# Shaping a minibinder for a DUF3060 protein

A methionine lies on a strand of this binding site, among isoleucines, glycine-rich loops and acidic side chains. It belongs to the target, a DUF3060 domain-containing protein from Glutamicibacter protophormiae, which is paired here with a helical minibinder of 69 residues.

Target sequence: MTPLPKDPTSTEGSLGSVPKKTNDDSFQLGFEKILEHAQKKKCSQDTEISEDGQILLLVGNCKEISISGTGNMIVADNARSVEISGAGNIVAVKSVRQVDVSGIGNVVAWRSSDTRSTDSGQSNSLGRHALDGVELAF

Starting binder: MSARFYRETLRRFLAADSRGRLRVIREFFREAGDEETGRRFLRAARRNPFTAAMGFINYVRLFEKEARQ

The predicted pose of the binder on its target:
């Protein structure tokens, strides 16, 4: 009914000095906001997150991260792969080689430029810019 | 479901108190025919109302965005 807010990006350009920079500003802000509330969990070779409603920092160089839970917020520095079959998760990984999402309504963001991703689910948002539209109001 | 439905859901959710938010989540997934995901979001809310709220908001926004295409 009510249309989405239509703040033109040209206004953003008129503001010039406002950060309309690389996605790293949005990624970094989102990453840090989640991190401020996260509990630490040490990576294993196959880290599985099947619970719901957790806010986690996965510590170390993760190999495989599998998320089957709902409504989790996950941050990590490094992973080889991330698989998400759950719903409504928000995930940010600085460096990841592969991201596969078969779930629903997930947001997965990364900073690394050589990441491969596959989305076989529904209504997911994947990419280096996936946090740009995400509200993280703690 | 229509983009209007998703947008109204978000409006009601953002305006509601904590009990009202649980009700919005439950009603949304009942209307969507996905009560299993609804139960999981409600379980997330019992563990952490904040992350459940953020997850639900973004979940609905992704569906709204898709419906407007």
């Amino acid at each position: 009914m009510t249309p989405l807010p239509k703040d033109p990006t040209s206004t953003e350009g008129s503001l010039g000095s406002v950060p309309k920079k690389t996605n790293d500003d949005s990624f970094q802000l989102g990453f840090e906001k989640i991190l401020e509330h996260a509990q630490k969990k040490k990576c294993s070779q196959d880290t599985e997150i099947s619970e719901d409603g957790q806010i986690l920092l996965l510590v170390g160089n993760c190999k495989e991260i599998s998320i089957s839970g709902t409504g989790n917020m996950i941050v990590a520095d490094n992973a080889r792969s991330v698989e998400i079959s759950g719903a409504g998760n928000i995930v940010a990984v600085k460096s990841v080689r592969q991201v596969d999402v078969s779930g629903i309504g997930n947001v997965v963001a990364w900073r690394s430029s050589d990441t491969r991703s596959t989305d076989s689910g529904q209504s997911n948002s994947l990419g280096r810019h996936a946090l740009d539209g995400v509200e993280l109001a703690f | 479901m229509s983009a209007r439905f998703y947008r109204e859901t978000l409006r009601r959710f953002l305006a509601a108190d904590s009990r009202g938010r649980l009700r919005v989540i439950r009603e949304f997934f009942r209307e969507a025919g996905d009560e299993e995901t609804g139960r999981r979001f409600l379980r997330a809310a019992r563990r952490n109302p904040f992350t459940a709220a953020m997850g639900f908001i973004n979940y609905v926004r992704l569906f709204e965005k898709e419906a407007r295409q």

Every structure and every change in binding described here is computed, not measured. Each mutant is made from, and compared with, the parent sequence, meaning the best design up to that point. Mutations are always in the binder.

## 1. A44→N and R47→K

On helix 3, A44 rests against target D52. R47 lies along target E51, G53 and Q54, with a salt bridge to E51 and a hydrogen bond to the D52 backbone. Are A44→N and R47→K likely to make the binder stickier?

Prediction: No, likely far less sticky, and no reliable pose emerges. Lysine may not reproduce arginine's hydrogen bonding, or asparagine may crowd D52.

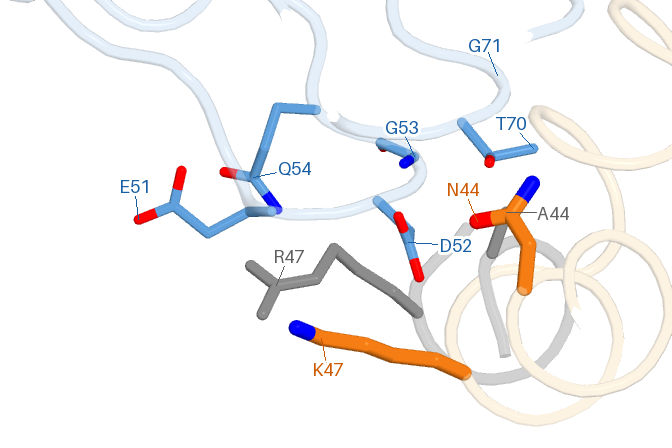
A44→N and R47→K near target E51, D52, G53 and Q54, with old side chains gray, new ones orange and target residues blue. Here and below, any dashes link polar atoms that lie close in one sampled model; only those that persist from model to model count as bonds in the text.

## 2. T51→V and M54→I

On helix 4, T51 touches target G53, I55 and M73 and hydrogen-bonds to the G71 backbone, while M54 meets only M73. Would T51→V with M54→I be expected to bind any differently?

Prediction: Yes, far more strongly, and this becomes the parent sequence. V51 keeps the packing without the hydrogen bond, and I54 reaches target L136 and F138 as well as M73. Binder R40 also gains contact with target S50 and D52. Branched nonpolar side chains probably suit this greasy patch, though neither mutation can be credited alone.

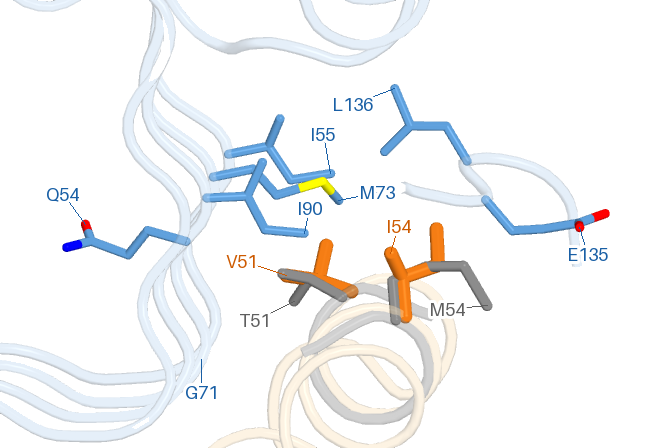
T51→V and M54→I beside target I55, G71, M73 and L136.

## 3. L14→K

L14, on helix 1, has no lasting contact with the target. Before L14→K goes on the order sheet, is it predicted to hurt binding?

Prediction: No, it helps, and it is carried forward. K14 forms a salt bridge with target E135. Binder N58 now touches E135 and hydrogen-bonds to its backbone, and binder Y59 meets target G88. The added positive charge plausibly steadies the loop bearing E135.

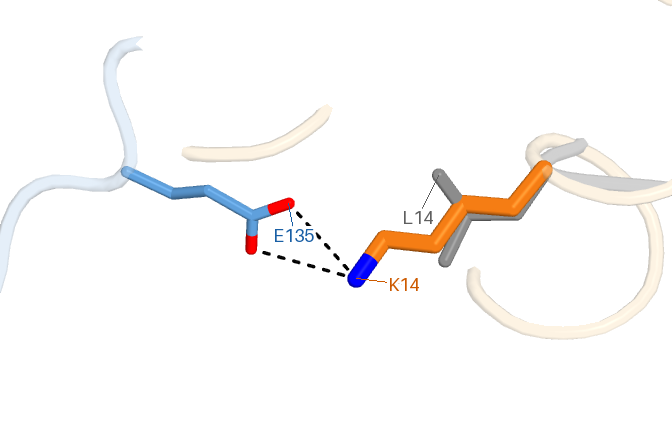
L14→K beside target E135.

## 4. R47→W

R47 pairs with target E51, hydrogen-bonds to the D52 backbone and touches G53. How would R47→W change the modelled engagement?

Prediction: It weakens engagement greatly. Tryptophan finds no stable contact, and binder N58 loses its packing against target E135. A bulky, uncharged ring seems a poor substitute for arginine beside an acidic loop.

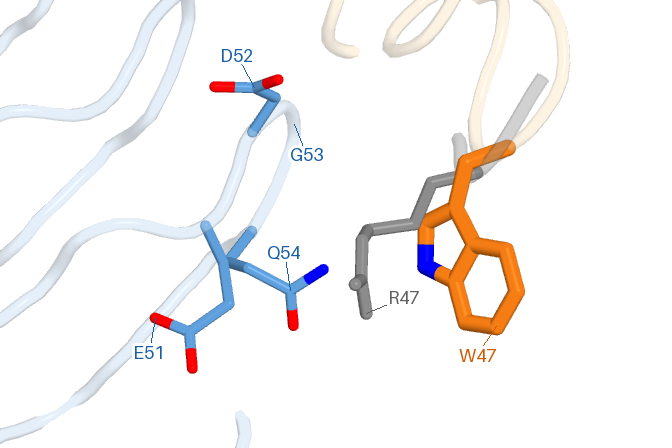
R47→W near target E51, D52, G53 and Q54.

## 5. F41→L and R61→Q

F41, on helix 3, covers target T70 and G88. R61, on helix 4, forms a salt bridge with target E135 and hydrogen-bonds to the G133 backbone. Is the mutant with F41→L and R61→Q predicted to be a poorer binder?

Prediction: Yes, much poorer. L41 retains only T70, Q61 merely grazes G133 and E135, and binder R47 loses its salt bridge to target E51. Reduced packing and lost charge may both contribute.

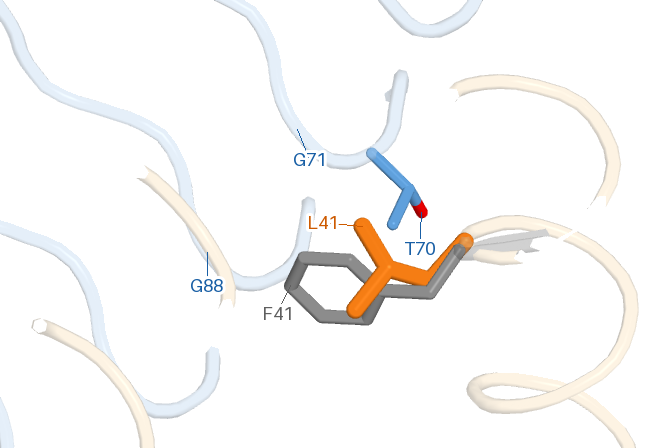
F41→L beside target T70, G71 and G88.

## 6. R61→F and L62→I

R61 holds target G133 and E135, while its helix 4 neighbour L62 sits against target G105 and S123. Would you keep or drop a mutant with R61→F and L62→I?

Prediction: Drop it; computed binding suffers badly. There is no dependable pose to inspect. Phenylalanine cannot form a salt bridge, which may matter, but isoleucine's different branching could also be responsible.

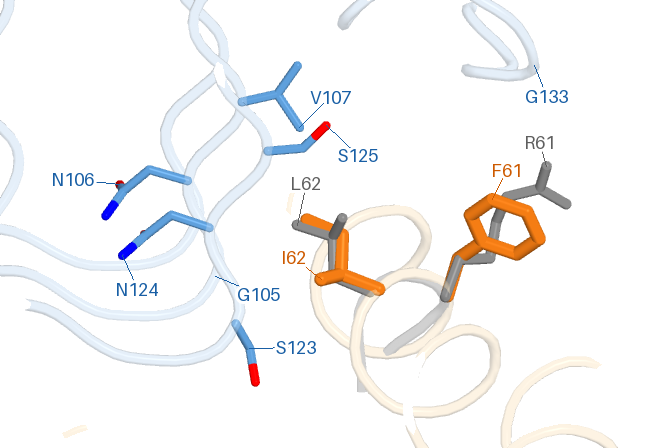
R61→F and L62→I near target G105, S123, N124 and G133.

## 7. R40→Q and L62→V

R40, on helix 3, forms a salt bridge with target D52 and hydrogen-bonds to T70 and the S50 backbone. L62 touches target G105 and S123. Are R40→Q and L62→V likely to make the binder stickier?

Prediction: No, likely much less sticky. Q40 holds only T70, V62 trades G105 for target N124, and the salt bridge from binder R47 to target E51 disappears. Removing charge beside the acidic loop is a plausible cause, although valine may share the blame.

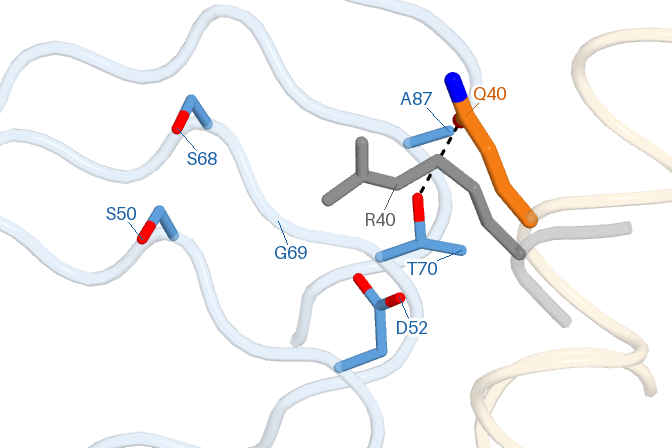
R40→Q near target S50, D52 and T70.

## 8. R40→L and E66→H

R40 spans target S50, D52 and T70, and E66, late in helix 4, hydrogen-bonds to target S123. Would R40→L with E66→H leave predicted binding any different?

Prediction: Yes, far weaker. L40 touches only T70, and H66 hardly reaches S123. Binder R47 also loses its bonds to target E51 and D52. The interface appears to give up polar anchors at both ends.

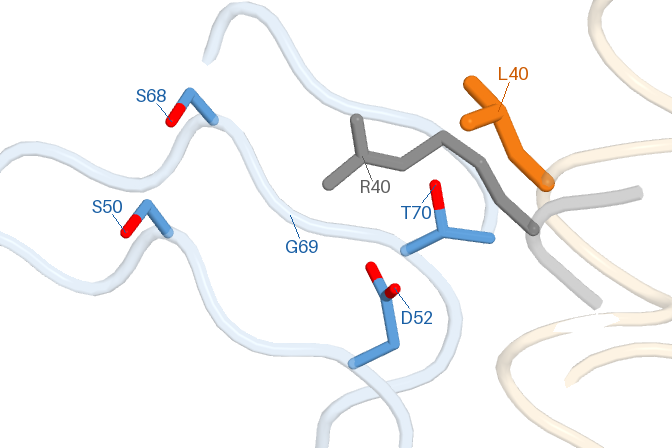
R40→L beside target S50, D52 and T70.

## 9. E66→F

E66 meets the target through its hydrogen bond to S123. Before ordering E66→F, should we expect it to hurt binding?

Prediction: Yes, modelled binding suffers. The ring leans on S123, and other contacts are unchanged. Since phenylalanine cannot replace the hydrogen bond, this serine probably prefers a polar partner to nonpolar bulk.

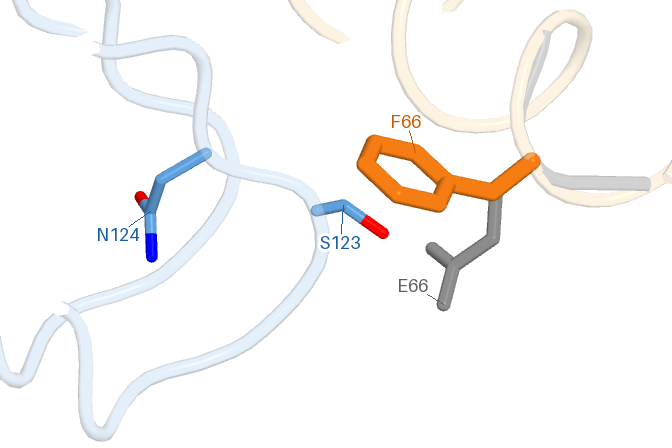
E66→F beside target S123 and N124.

## 10. N58→I and E66→H

N58, on helix 4, nestles against target I90, V134 and E135 and hydrogen-bonds to the E135 backbone. E66 bonds to target S123. How would N58→I and E66→H change the computed engagement?

Prediction: They weaken it sharply. I58 keeps I90 and V134 but lets go of E135, and H66 only brushes S123. The missing hydrogen bonds are a likely cause, but the two mutations' effects cannot be separated.

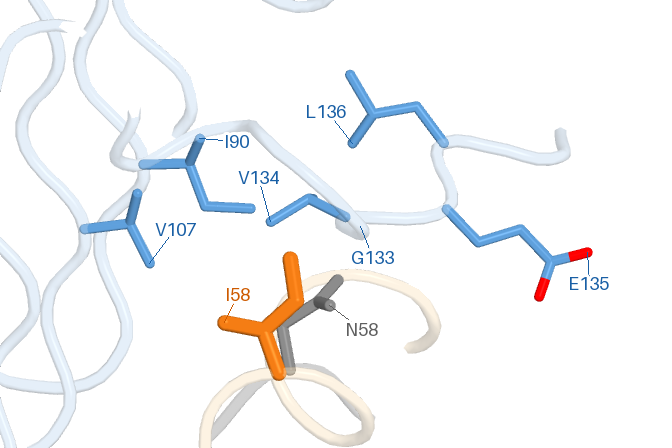
N58→I among target I90, V134 and E135.

## 11. L22→A and R61→K

L22, on helix 2, makes no persistent target contact, while R61 bonds to target E135 and the G133 backbone. Do L22→A and R61→K give a poorer predicted binder?

Prediction: No, a better one, and both mutations join the parent sequence. K61 preserves the salt bridge and hydrogen bond, A22 stays off the interface, and binder F41 loses touch with target G88. These contacts do not explain the gain, which could come from either mutation.

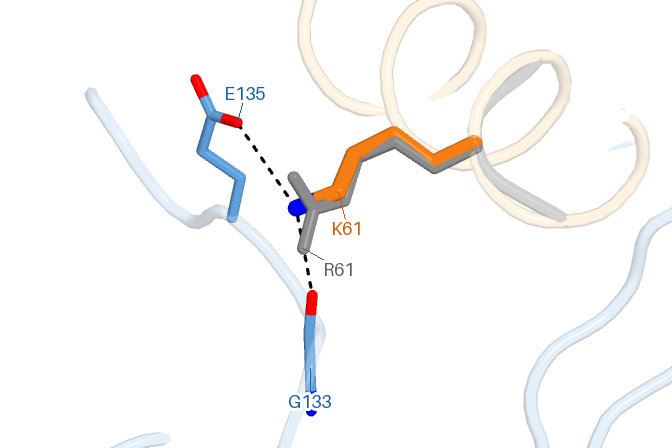
R61→K beside target G133 and E135.

## 12. R43→K

R43, on helix 3, forms a salt bridge with target D52. Would you keep R43→K or drop it?

Prediction: Either way; computed binding hardly shifts, so the parent sequence stays. K43 makes only glancing contact with D52. This salt bridge may be dispensable because binder R40 also pairs with that aspartate.

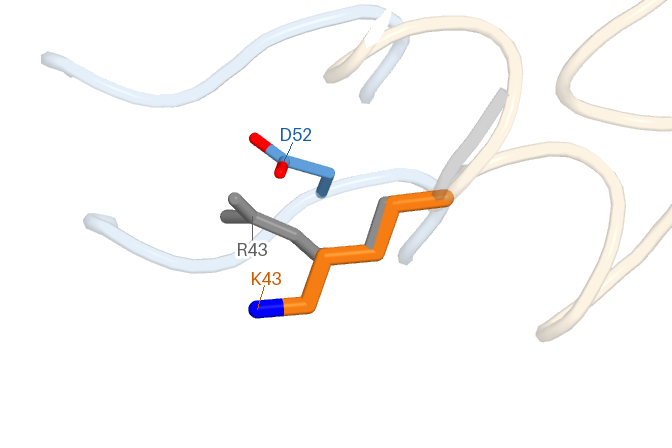
R43→K beside target D52.

## 13. K61→R and F63→L

K61 bonds to target G133 and E135, and F63, also on helix 4, lies across target I104, Q122 and S123. Are K61→R and F63→L likely to make the binder stickier?

Prediction: No, likely unchanged, and neither is carried forward. R61 keeps the salt bridge without the G133 bond, and L63 touches only S123. New contacts from binder Y59 to target A87 and from binder E66 to the S123 backbone may offset the losses.

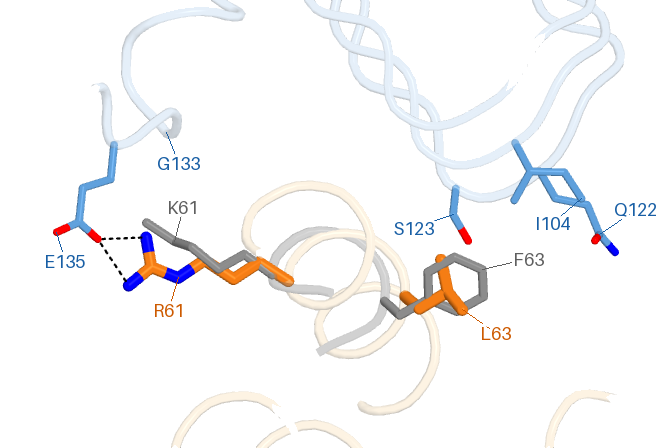
K61→R and F63→L near target I104, Q122, S123, G133 and E135.

## 14. N58→F and E66→S

N58 fits against target I90, V134 and E135, and E66 hydrogen-bonds to target S123. Would N58→F with E66→S be expected to bind any differently?

Prediction: Yes, far more weakly, with no trustworthy placement on the target. Phenylalanine may be too large for asparagine's niche, and serine may be too short to reach S123.

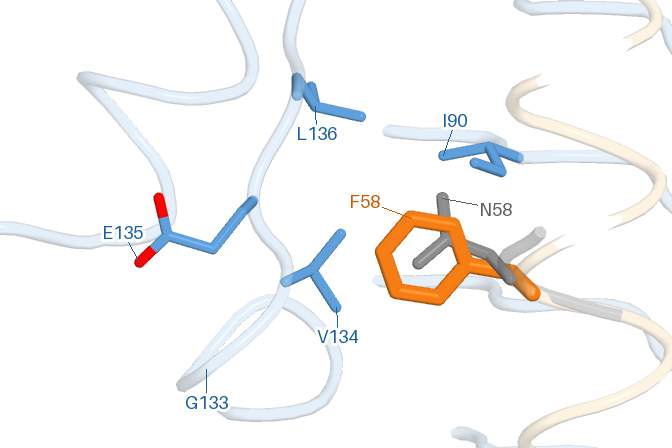
N58→F near target I90, V134 and E135.

## 15. F41→H and N58→L

F41 rests on target T70, while N58 combines packing with its bond to the backbone of target E135. Before F41→H and N58→L are ordered, are they predicted to hurt binding?

Prediction: Yes, severely, and the bound arrangement is uncertain. Leucine is close to asparagine in size but lacks its amide, hinting that hydrogen bonding matters here. The more polar histidine could also be costly.

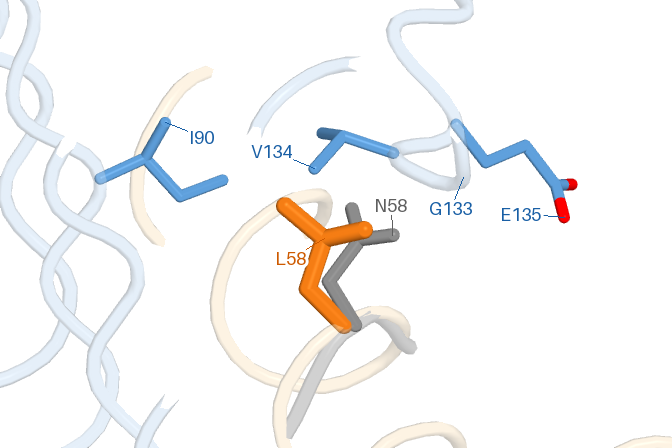
N58→L, with the mutant laid onto the parent's pose, near target I90, G133, V134 and E135.

## 16. R40→L and Y59→M

R40 engages target S50, D52 and T70, and Y59, on helix 4, covers target G88, I104 and G105. How would R40→L and Y59→M change the modelled engagement?

Prediction: They weaken it. L40 keeps only T70 and M59 only G105. As in the other mutants lacking R40, binder R47 loses its salt bridge to target E51, suggesting that the arginines work together. New packing by binder F41 on target A87 and G88 may soften the loss.

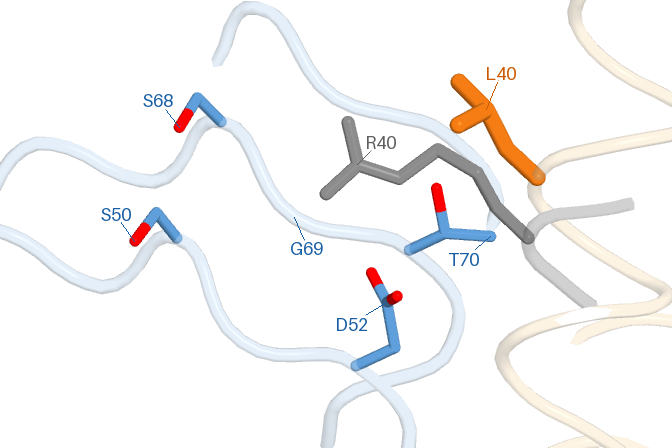
R40→L near target S50, D52 and T70.

## What does this target want from a binder?

The best design is mutant 11, which carries L14→K, L22→A, T51→V, M54→I and R61→K. It is predicted to bind far better than the starting binder, and its interface is modelled with confidence.

Final binder: MSARFYRETLRRFKAADSRGRARVIREFFREAGDEETGRRFLRAARRNPFVAAIGFINYVKLFEKEARQ

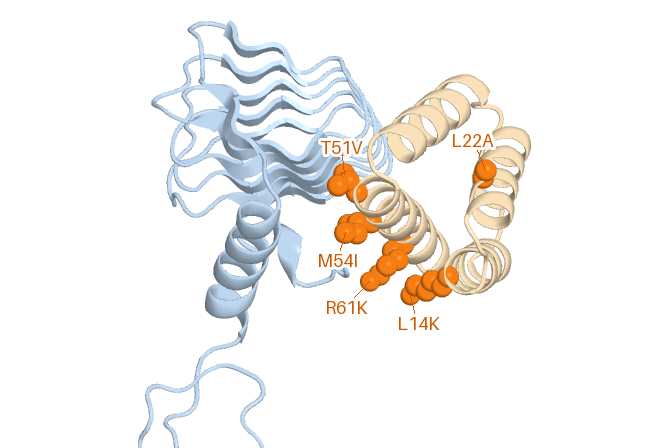
The final complex, with the target pale blue, the binder pale orange and side chains that differ from the start as orange spheres.

The predictions favor a nonpolar centre flanked by positive charge. Binder V51 and I54, tested as a pair, cover the patch around target M73. On one side, binder R40 and R47 grip the loop holding target E51 and D52. On the other, binder K14 and K61 pair with target E135, and arginine can also make that salt bridge from position 61.

They also favor keeping the hydrogen bonds from binder N58 to the backbone of target E135 and from binder E66 to target S123. The binder's aromatic F41 and Y59 and aliphatic L62 look worth retaining, although these, like R40, N58 and position 61, are only ever changed alongside another residue. Binder position 43 tolerates lysine, and 63 accepts leucine, at least alongside K61→R.

What the predictions argue against is removing positive charge at binder positions 40, 47 or 61, or replacing the hydrogen-bonding side chains at 58 and 66 with greasy or aromatic ones.